Mutating an antibody Fv against a SPOR domain-containing protein

The target is a SPOR domain-containing protein: MSTLCFSVGRYVVSPLTRRLDDGAYSASVSIRSGRGQASSDRVLRLIGRFTTADSALSHAAAQGRAWVHGACGA

The starting Fv, with its heavy chain (HC) and light chain (LC) each numbered sequentially, is: VH: QVQLQESGPGLVKPSQTLSLTCSFSGFSLSTSGVGVGWIRQPSGKGLEWLAHIDWEDDKYYNPSLKSRLTISKDTSKNQVSLKITSVTAADTAVYFCAHANALTLAFLYWGQGTLVTVSS VL: DIQMTQSTSSLSASVGDRVTITCRASQSIYDFLNWYQQKPGKAVKLLIYYASKLESGVPSRFSGSGSGTDYTLTISSLQQEDFATYFCQQGLDETSTFGQGTKLEIK

Predicted complex (target, then binder):
């Protein structure tokens, strides 16, 4: 489940989930920007456990978009 | 308190350029996380998103119409403009502008719409 | 492009009924799904954002649910003023897309 990504301005946001030992799901999000020498990739490991992969991915996507908007304002 | 109002020509001849202006109050396009979008609705049909512009002057266009659309803003006048070139009868619609939230991409506040008819 | 499908173009119901309106995305949209109400002669009104969050001032009989590709707007007890057309809209990518709309007719 998936590696579907989406763009937020010049950033590419990739929600990620992993099934944990107890059957719950974790959430993380990759945020990639730039090209060439200045490119960067940031991974945020998010707090929380989710009962479904979909809910973990939705949380990750929302946090990724929020991070990008905070970074653009910074 | 947020208000948006569309203005346009009412009637445009085929092949001409349609120019629309959104004048708004109660928010500013200098505010982080804010955008303004354009949505249209032909008579008896659904809503079609056309374009939006955000506080960083980034512009986004409906891919099927992109070659004909130009969006711009004048932050100091609280205005956003849309131009549609080479109009045809298919461009006859009510045109709305709306405040966009960057986190949800929801159109929170809408104008009342302005009818544009393309007719010779 | 993310396609948004409202398979029901119109439906009829009586005051007091529970009504559901569905919306399907051509790919997962991560709960970036918004619902709007349009009445003749009135400005379009945002009802629900982020799949399930109720916009301020919207009556609590409206609710949203769903995940992934399948989303639902529910009106728990239909009122006479709820006669309108309802649209879903995806807010995930930079090329926003609306569903075709569902017209709710009250008997």
């Amino acid at each position: 489940m998936s590696t579907l990504c989406f763009s937020v301005g010049r950033y590419v946001v990739s929600p990620l989930t992993r099934r944990l030992d107890d059957g719950a799901y974790s959430a993380s999000v990759s945020i990639r920007s730039g090209r060439g020498q200045a490119s960067s990739d940031r991974v945020l490991r998010l707090i929380g456990r989710f009962t479904t992969a979909d809910s973990a991915l939705s949380h990750a996507a929302a946090q990724g978009r929020a991070w990008v908007h905070g970074a653009c304002g910074a | 308190q947020v208000q948006l109002q569309e203005s346009g020509p009412g009637l445009v001849k085929p092949s001409q350029t349609l120019s629309l202006t959104c004048s708004f109050s109660g928010f500013s396009l200098s505010t982080s996380g804010v955008g303004v979008g354009w949505i249209r609705q032909p008579s008896g049909k659904g809503l079609e998103w056309l374009a939006h512009i955000d506080w960083e002057d980034d512009k986004y266009y409906n891919p099927s119409l992109k070659s004909r659309l130009t969006i711009s803003k004048d932050t100091s006048k609280n205005q956003v403009s849309l131009k549609i070139t080479s109009v045809t009868a298919a461009d006859t619609a009510v045109y709305f502008c709306a405040h966009a939230n960057a986190l949800t991409l929801a159109f929170l506040y809408w104008g009342q719409g302005t009818l544009v008819t393309v007719s010779s | 492009d993310i396609q948004m499908t409202q398979s029901t173009s119109s439906l009829s119901a009586s005051v007091g009924d529970r009504v559901t309106i569905t919306c399907r995305a051509s790919q997962s949209i991560y709960d970036f799904l918004n619902w709007y109400q349009q009445k003749p002669g009135k400005a379009v009104k945002l009802l629900i954002y982020y799949a399930s969050k109720l916009e301020s001032g919207v009556p609590s009989r409206f609710s949203g649910s769903g995940s992934g590709t399948d989303y639902t707007l529910t009106i728990s007890s239909l009122q006479q003023e709820d006669f309108a057309t309802y649209f879903c809209q995806q807010g995930l990518d930079e090329t926003s897309t609306f569903g075709q709309g569902t017209k709710l007719e009250i008997k």

Nothing here comes from measurement, as every structure and outcome is a prediction.

The first variant, HC W55Y + LC E55Q, comes out ahead of the starting design in the prediction. In CDR-H2, HC Trp55 lies against target His69. Tyrosine keeps that contact and adds a hydrogen bond to the histidine, whose ring suits both aromatic and polar partners. HC Leu103 also settles against target Arg65, while HC Ala102 loses its backbone hydrogen bond to target His69. LC position 55 makes no steady contact before or after, so the tyrosine is the likelier cause, though the pair is never separated. Both mutations are carried forward in the incumbent, the best design so far.

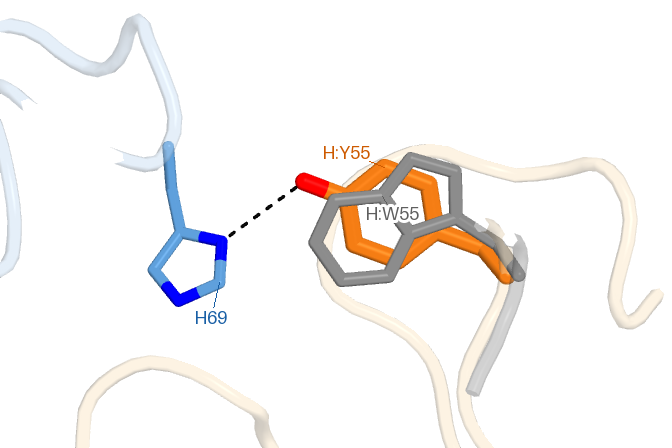
HC W55Y beside target His69, with the old side chain in gray, the new one in orange and the target in blue. These views use one predicted model apiece and draw its polar contacts as dashes; a bond that most other predictions lack is treated as absent in the text.

With HC G33P, the design is more likely to bind than the incumbent, by the model, and takes its place. HC Gly33 in CDR-H1 has no lasting contact with the target, whereas proline rests its ring on target His69. Proline also restricts the backbone far more than glycine does, so the gain may reflect a stiffer loop as well as the added surface.

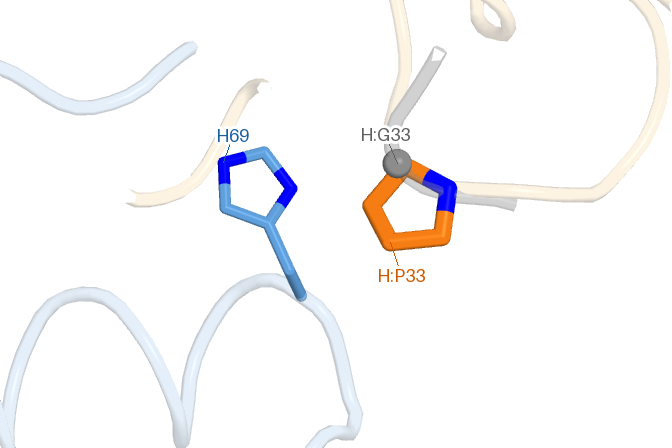
HC G33P with target His69.

HC A102I + LC E94T underperforms the incumbent in silico and is dropped. In CDR-H3, isoleucine touches target His69 as alanine already does. In CDR-L3, LC Glu94 gives up a salt bridge to target Arg65, and the shorter, neutral threonine meets target Ser7 instead. HC Tyr55 also loses its hold on target His69, and LC Tyr30 its backbone hydrogen bond to target Ser58. These lost polar contacts plausibly explain the setback, but neither mutation can be blamed alone.

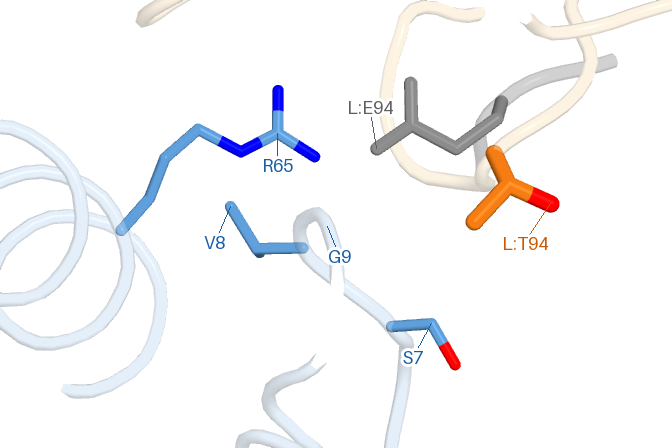
LC E94T among target Ser7, Val8, Gly9 and Arg65.

The pair LC D31A + LC G91Q comes out far behind in the prediction. LC Asp31 in CDR-L1 sits against target Ser58, which alanine only grazes. Glutamine at LC position 91 keeps glycine's backbone hydrogen bond to target Arg65. Some new packing appears, including LC Phe32 on target Phe6, but HC Tyr55 parts from target His69 and the LC Glu94 salt bridge breaks. A side chain where glycine had none may shift the way the Fv sits, which would explain losses away from the mutated sites.

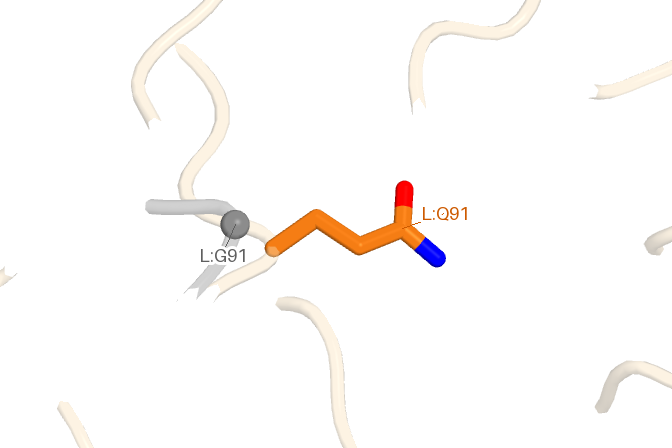
LC G91Q, with no target residue near enough to be drawn.

By the model, LC D31N + LC G91D is far less likely to bind than the incumbent. Locally little changes: asparagine still meets target Ser58, and the backbone at LC position 91 still bonds to target Arg65. Yet the HC Tyr55 contacts and the LC Glu94 salt bridge vanish again, and the new aspartate forms no salt bridge of its own with the arginine. The repeated pattern suggests that LC position 91 needs the small size or backbone freedom of glycine, although both variants also remove the charge at LC position 31.

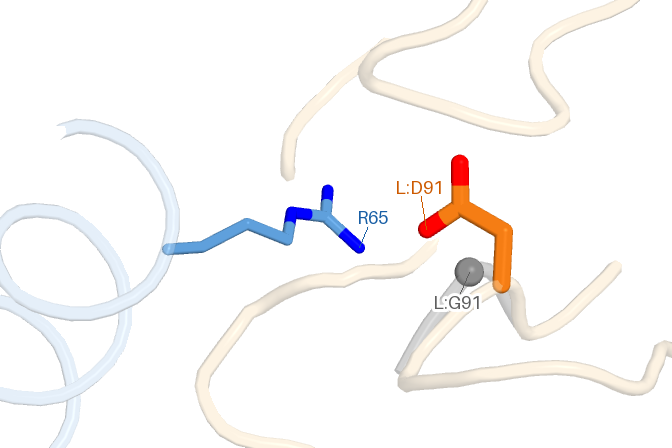
LC G91D with target Arg65.

LC L92W underperforms by a wide margin in silico. LC Leu92 has two roles, laying its side chain on target Phe6 and offering its backbone to target Arg65 for a hydrogen bond. With tryptophan, the complex cannot be modelled with confidence, so there are no new contacts to interpret. The indole may simply be too bulky for a space that accommodates leucine.

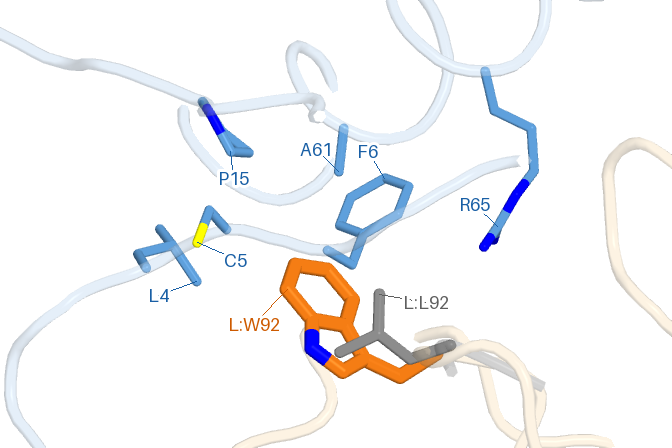
LC L92W among target Leu4, Cys5, Phe6, Pro15, Ala61 and Arg65.

The variant LC D31E comes out about level with the incumbent in the prediction, so aspartate stays. Glutamate carries the same charge one methylene farther out, keeps the contact with target Ser58 and adds a hydrogen bond to it. A new hydrogen bond need not be a net gain, since it can displace bonds to water and tie down a flexible side chain.

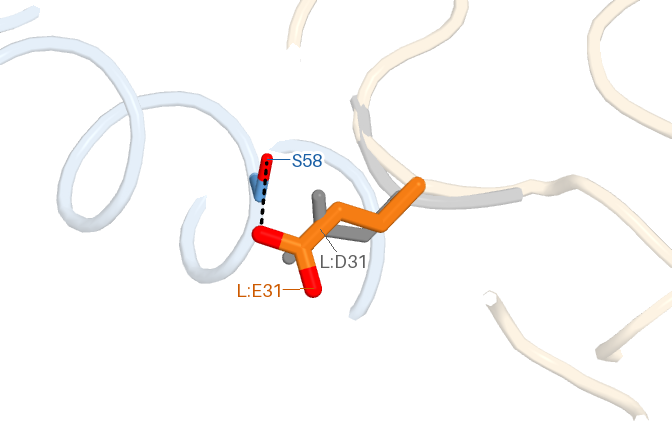
LC D31E next to target Ser58.

HC Y55F + HC A102I falls far behind in the prediction. Without the tyrosine hydroxyl, HC Phe55 makes no hydrogen bond to target His69 and scarcely reaches it. HC Ile102 touches that histidine and gains a backbone hydrogen bond to target Arg65, but its neighbor HC Leu103 slips off the histidine. The grip around target His69 seems to loosen, whether through the missing hydroxyl, the bulkier isoleucine or both.

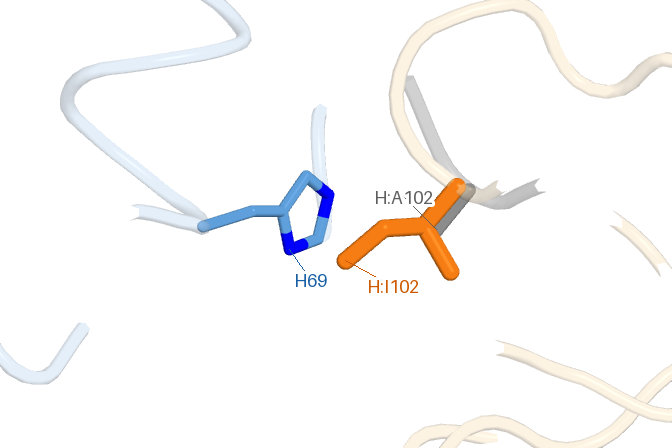
HC A102I next to target His69.

LC F32L makes the design much less likely to bind, by the model. The ring of LC Phe32 in CDR-L1 covers target Ala61, Ala62 and Arg65 on the face of a helix. The leucine variant gives no reliable bound structure. Small alanines leave a shallow surface, which a broad aromatic ring probably covers better than a branched aliphatic chain does.

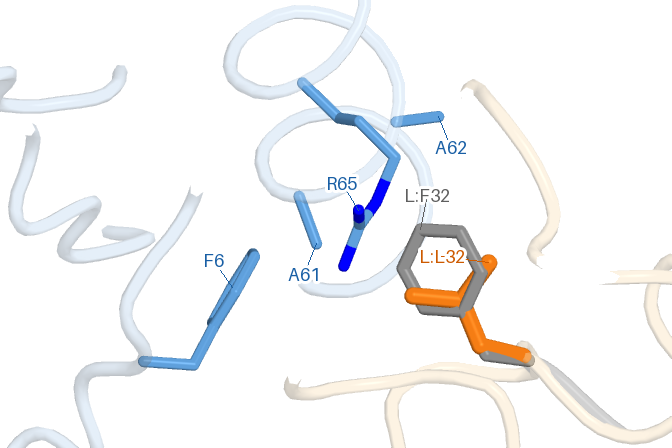
LC F32L with target Phe6, Ala61, Ala62 and Arg65.

For HC N101D, performance in silico is essentially unchanged, and the incumbent stands. Neither asparagine nor aspartate at this CDR-H3 position holds a contact with the target. The two are similar in shape, and the added charge apparently finds no partner.

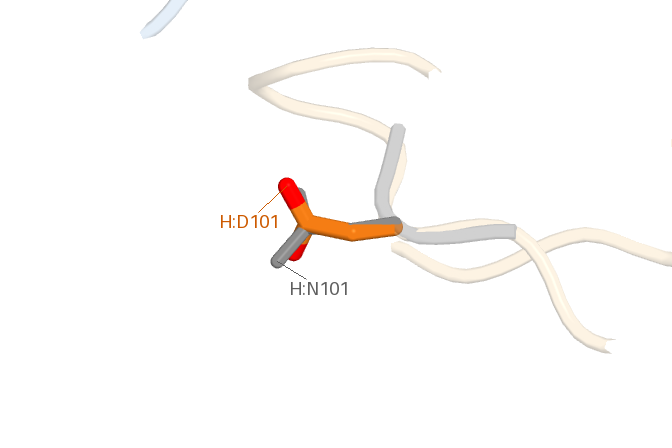
HC N101D, with no target residue close enough to appear.

LC D93S outperforms the incumbent in silico and is carried forward. LC Asp93 makes no steady contact and serine only brushes target Arg65, so the effect looks indirect. Next door, LC Glu94 trades its salt bridge with target Arg65 for contact with target Val8 and a hydrogen bond to the backbone of target Gly9. Meanwhile HC Leu105 comes to rest on the arginine. Removing one of two adjacent negative charges may let CDR-L3 settle differently, and the salt bridge is evidently dispensable in this arrangement.

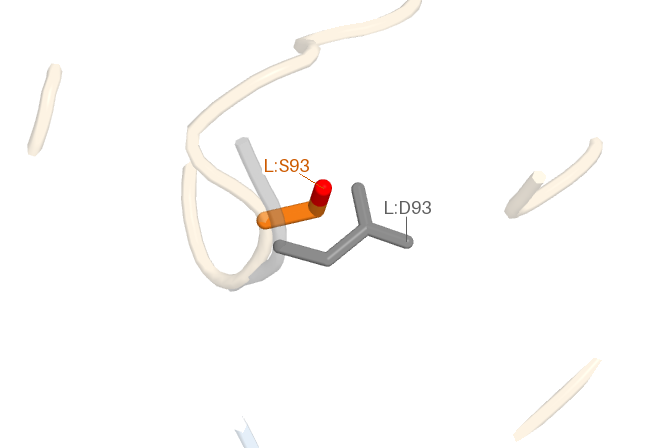
LC D93S, with no target residue within drawing distance.

Against this new incumbent, LC Y50H is about equally likely to bind, by the model, and is not adopted. LC Tyr50 in CDR-L2 hydrogen-bonds to the backbone of target Ser58 and leans on target Ala62, while the smaller histidine only skims the alanine. LC Tyr30 also loses its contacts with target Ser58, and HC Leu103 its backbone bond to target Arg65. The contacts do not explain why these losses cost so little.

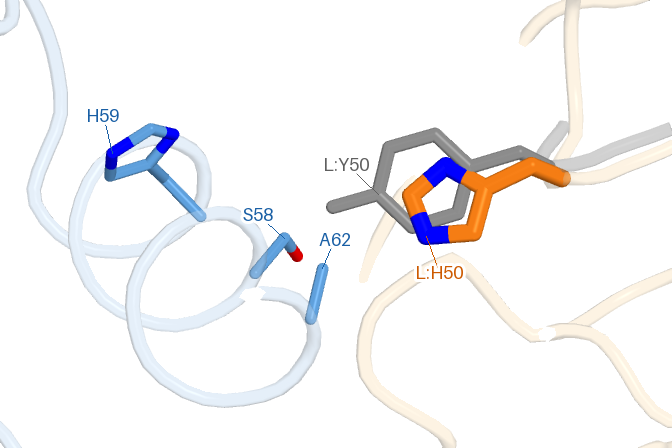
LC Y50H with target Ser58, His59 and Ala62.

The prediction puts HC A102T + HC T104A behind the incumbent. Both CDR-H3 positions stay at the fringe of the interface, lightly touching target Arg65 and, for position 102, target His69. The losses lie elsewhere: HC Leu105 leaves target Arg65, and LC Tyr50 lets go of target Ser58 and Ala62. Moving a branched side chain along the loop may alter its shape, though the share of each mutation is unknown.

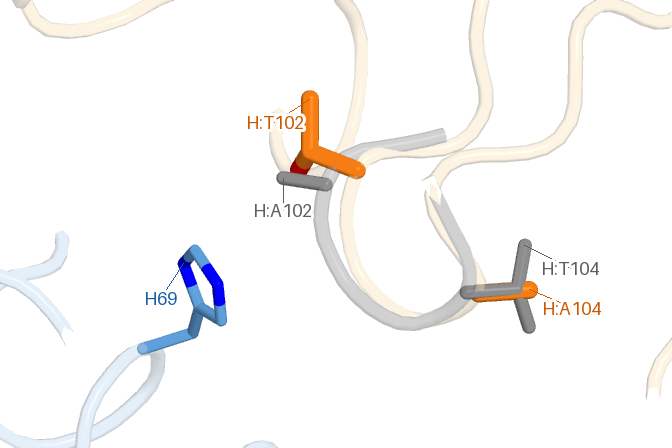
HC A102T + HC T104A with target His69.

LC Q27I + LC E94T is less likely to bind, by the model. Isoleucine at LC position 27 contacts target Leu4 just as glutamine does. Threonine at LC position 94, however, loses both target Val8 and the hydrogen bond to target Gly9, with nothing in their place. Its shorter reach is the more visible explanation, but this pair does not isolate it.

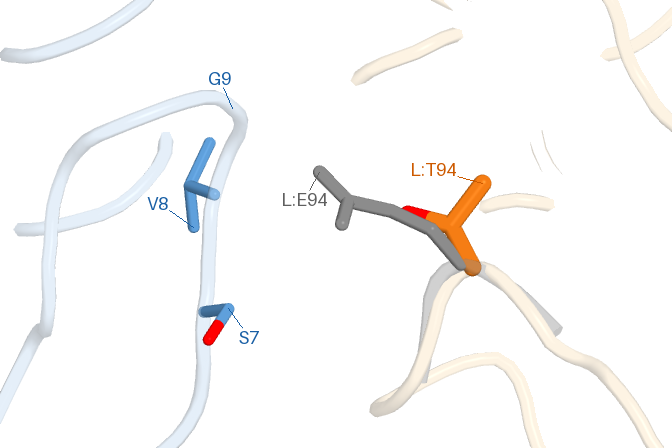
LC E94T alongside target Ser7, Val8 and Gly9.

LC F32L, now made in the incumbent that carries LC Ser93, again underperforms heavily in silico. Here phenylalanine lies over target Ala61 and Ala62, and leucine once more leaves the placement of the Fv uncertain. The same result from a single mutation in two backgrounds strengthens the inference that this site needs the ring and that hydrophobicity alone is not enough.

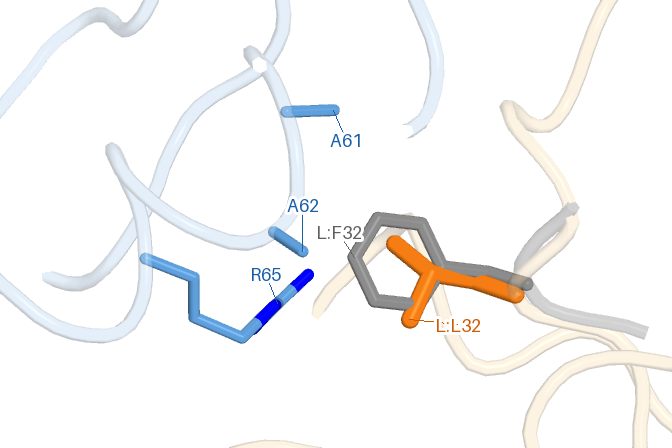
LC F32L alongside target Ala61, Ala62 and Arg65.

HC E56D comes out neither ahead nor behind in the prediction, and glutamate is retained. HC Glu56 in CDR-H2 touches target Cys72, whereas the shorter aspartate has no stable contact. That interaction therefore seems to contribute little.

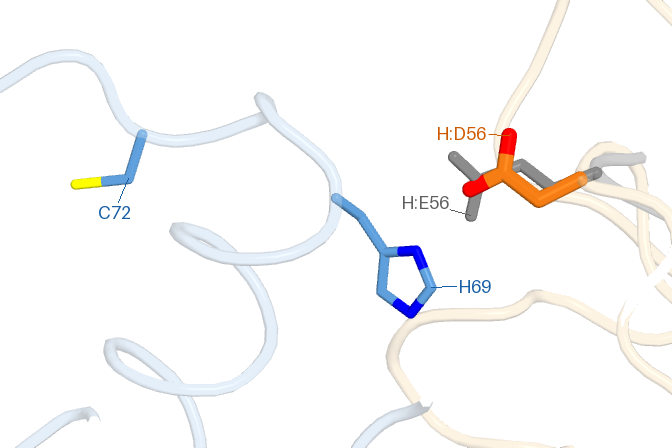
HC E56D with target His69 and Cys72.

The combination HC A102I + LC E94S comes out behind the incumbent in the prediction. Isoleucine makes fuller contact with target His69 than alanine does, but serine gives up target Val8 and Gly9 for a glancing touch on target Ser7. HC Leu105 also separates from target Arg65, and LC Tyr30 no longer rests on target Leu4. Extra packing on the histidine apparently does not repay these losses.

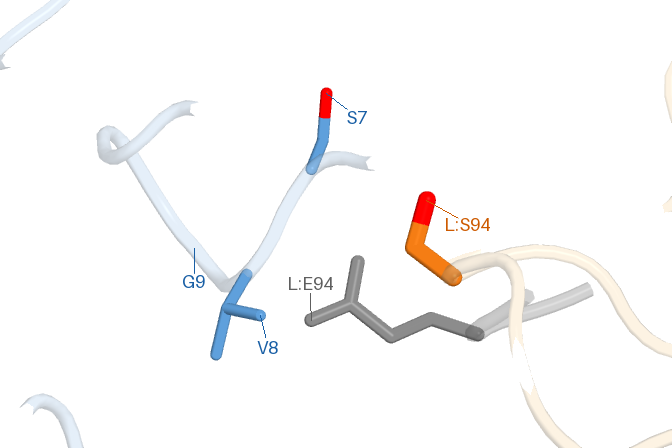
LC E94S with target Ser7, Val8 and Gly9.

The best design overall carries HC G33P + HC W55Y + LC E55Q + LC D93S. By the model it is far more likely to bind than the starting Fv, and its interface is predicted with confidence. Its sequence is: VH: QVQLQESGPGLVKPSQTLSLTCSFSGFSLSTSPVGVGWIRQPSGKGLEWLAHIDYEDDKYYNPSLKSRLTISKDTSKNQVSLKITSVTAADTAVYFCAHANALTLAFLYWGQGTLVTVSS VL: DIQMTQSTSSLSASVGDRVTITCRASQSIYDFLNWYQQKPGKAVKLLIYYASKLQSGVPSRFSGSGSGTDYTLTISSLQQEDFATYFCQQGLSETSTFGQGTKLEIK

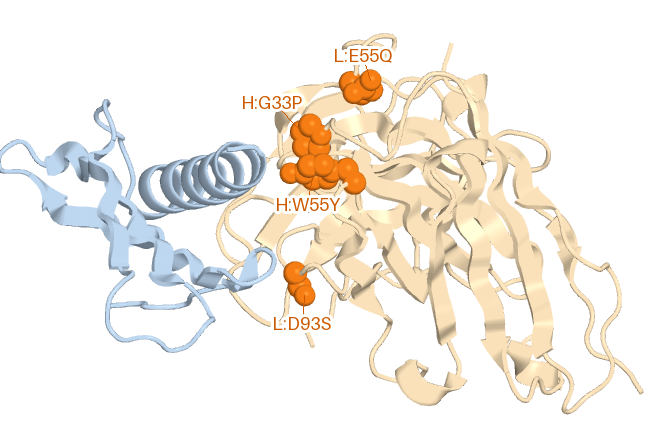
The whole final complex, with the target in pale blue, the binder in pale orange and the side chains that differ from the start as orange spheres.

The predictions favor a binder that covers the target's helical face from Asp54 to Cys72, together with the stretch from Leu4 to Gly9. At target His69 they favor HC Tyr55, which supplies both a ring and a hydrogen bond, with hydrophobic HC Leu103 alongside. Proline is preferred to glycine at HC position 33, although its contact with the histidine is not a steady feature of the final complex. Target Arg65 is held by backbone hydrogen bonds from HC Leu103, LC Gly91 and LC Leu92, and flanked by HC Leu103 and Leu105. Loop shape thus seems to matter more there than added negative charge, and small, neutral serine is preferred to aspartate at LC position 93.

Light-chain aromatics cover much of the rest. LC Tyr30, never mutated, spans target Leu4, Phe6, Pro15, Leu57, Ser58 and Ala61, while framework LC Ser67 adds a hydrogen bond to target Asp54. The predictions favor keeping LC Phe32 over target Ala61 and Ala62, LC Leu92 on target Phe6, and probably the long LC Glu94 reaching target Val8 and Gly9. The substitutions tried singly at LC positions 31 and 50 and HC positions 56 and 101 make little difference. The clearest things to avoid are leucine at LC position 32 and tryptophan at LC position 92. Replacing LC Gly91, shortening LC Glu94, enlarging HC Ala102 and removing the hydroxyl of HC Tyr55 also look unfavorable, though each is seen only alongside another mutation.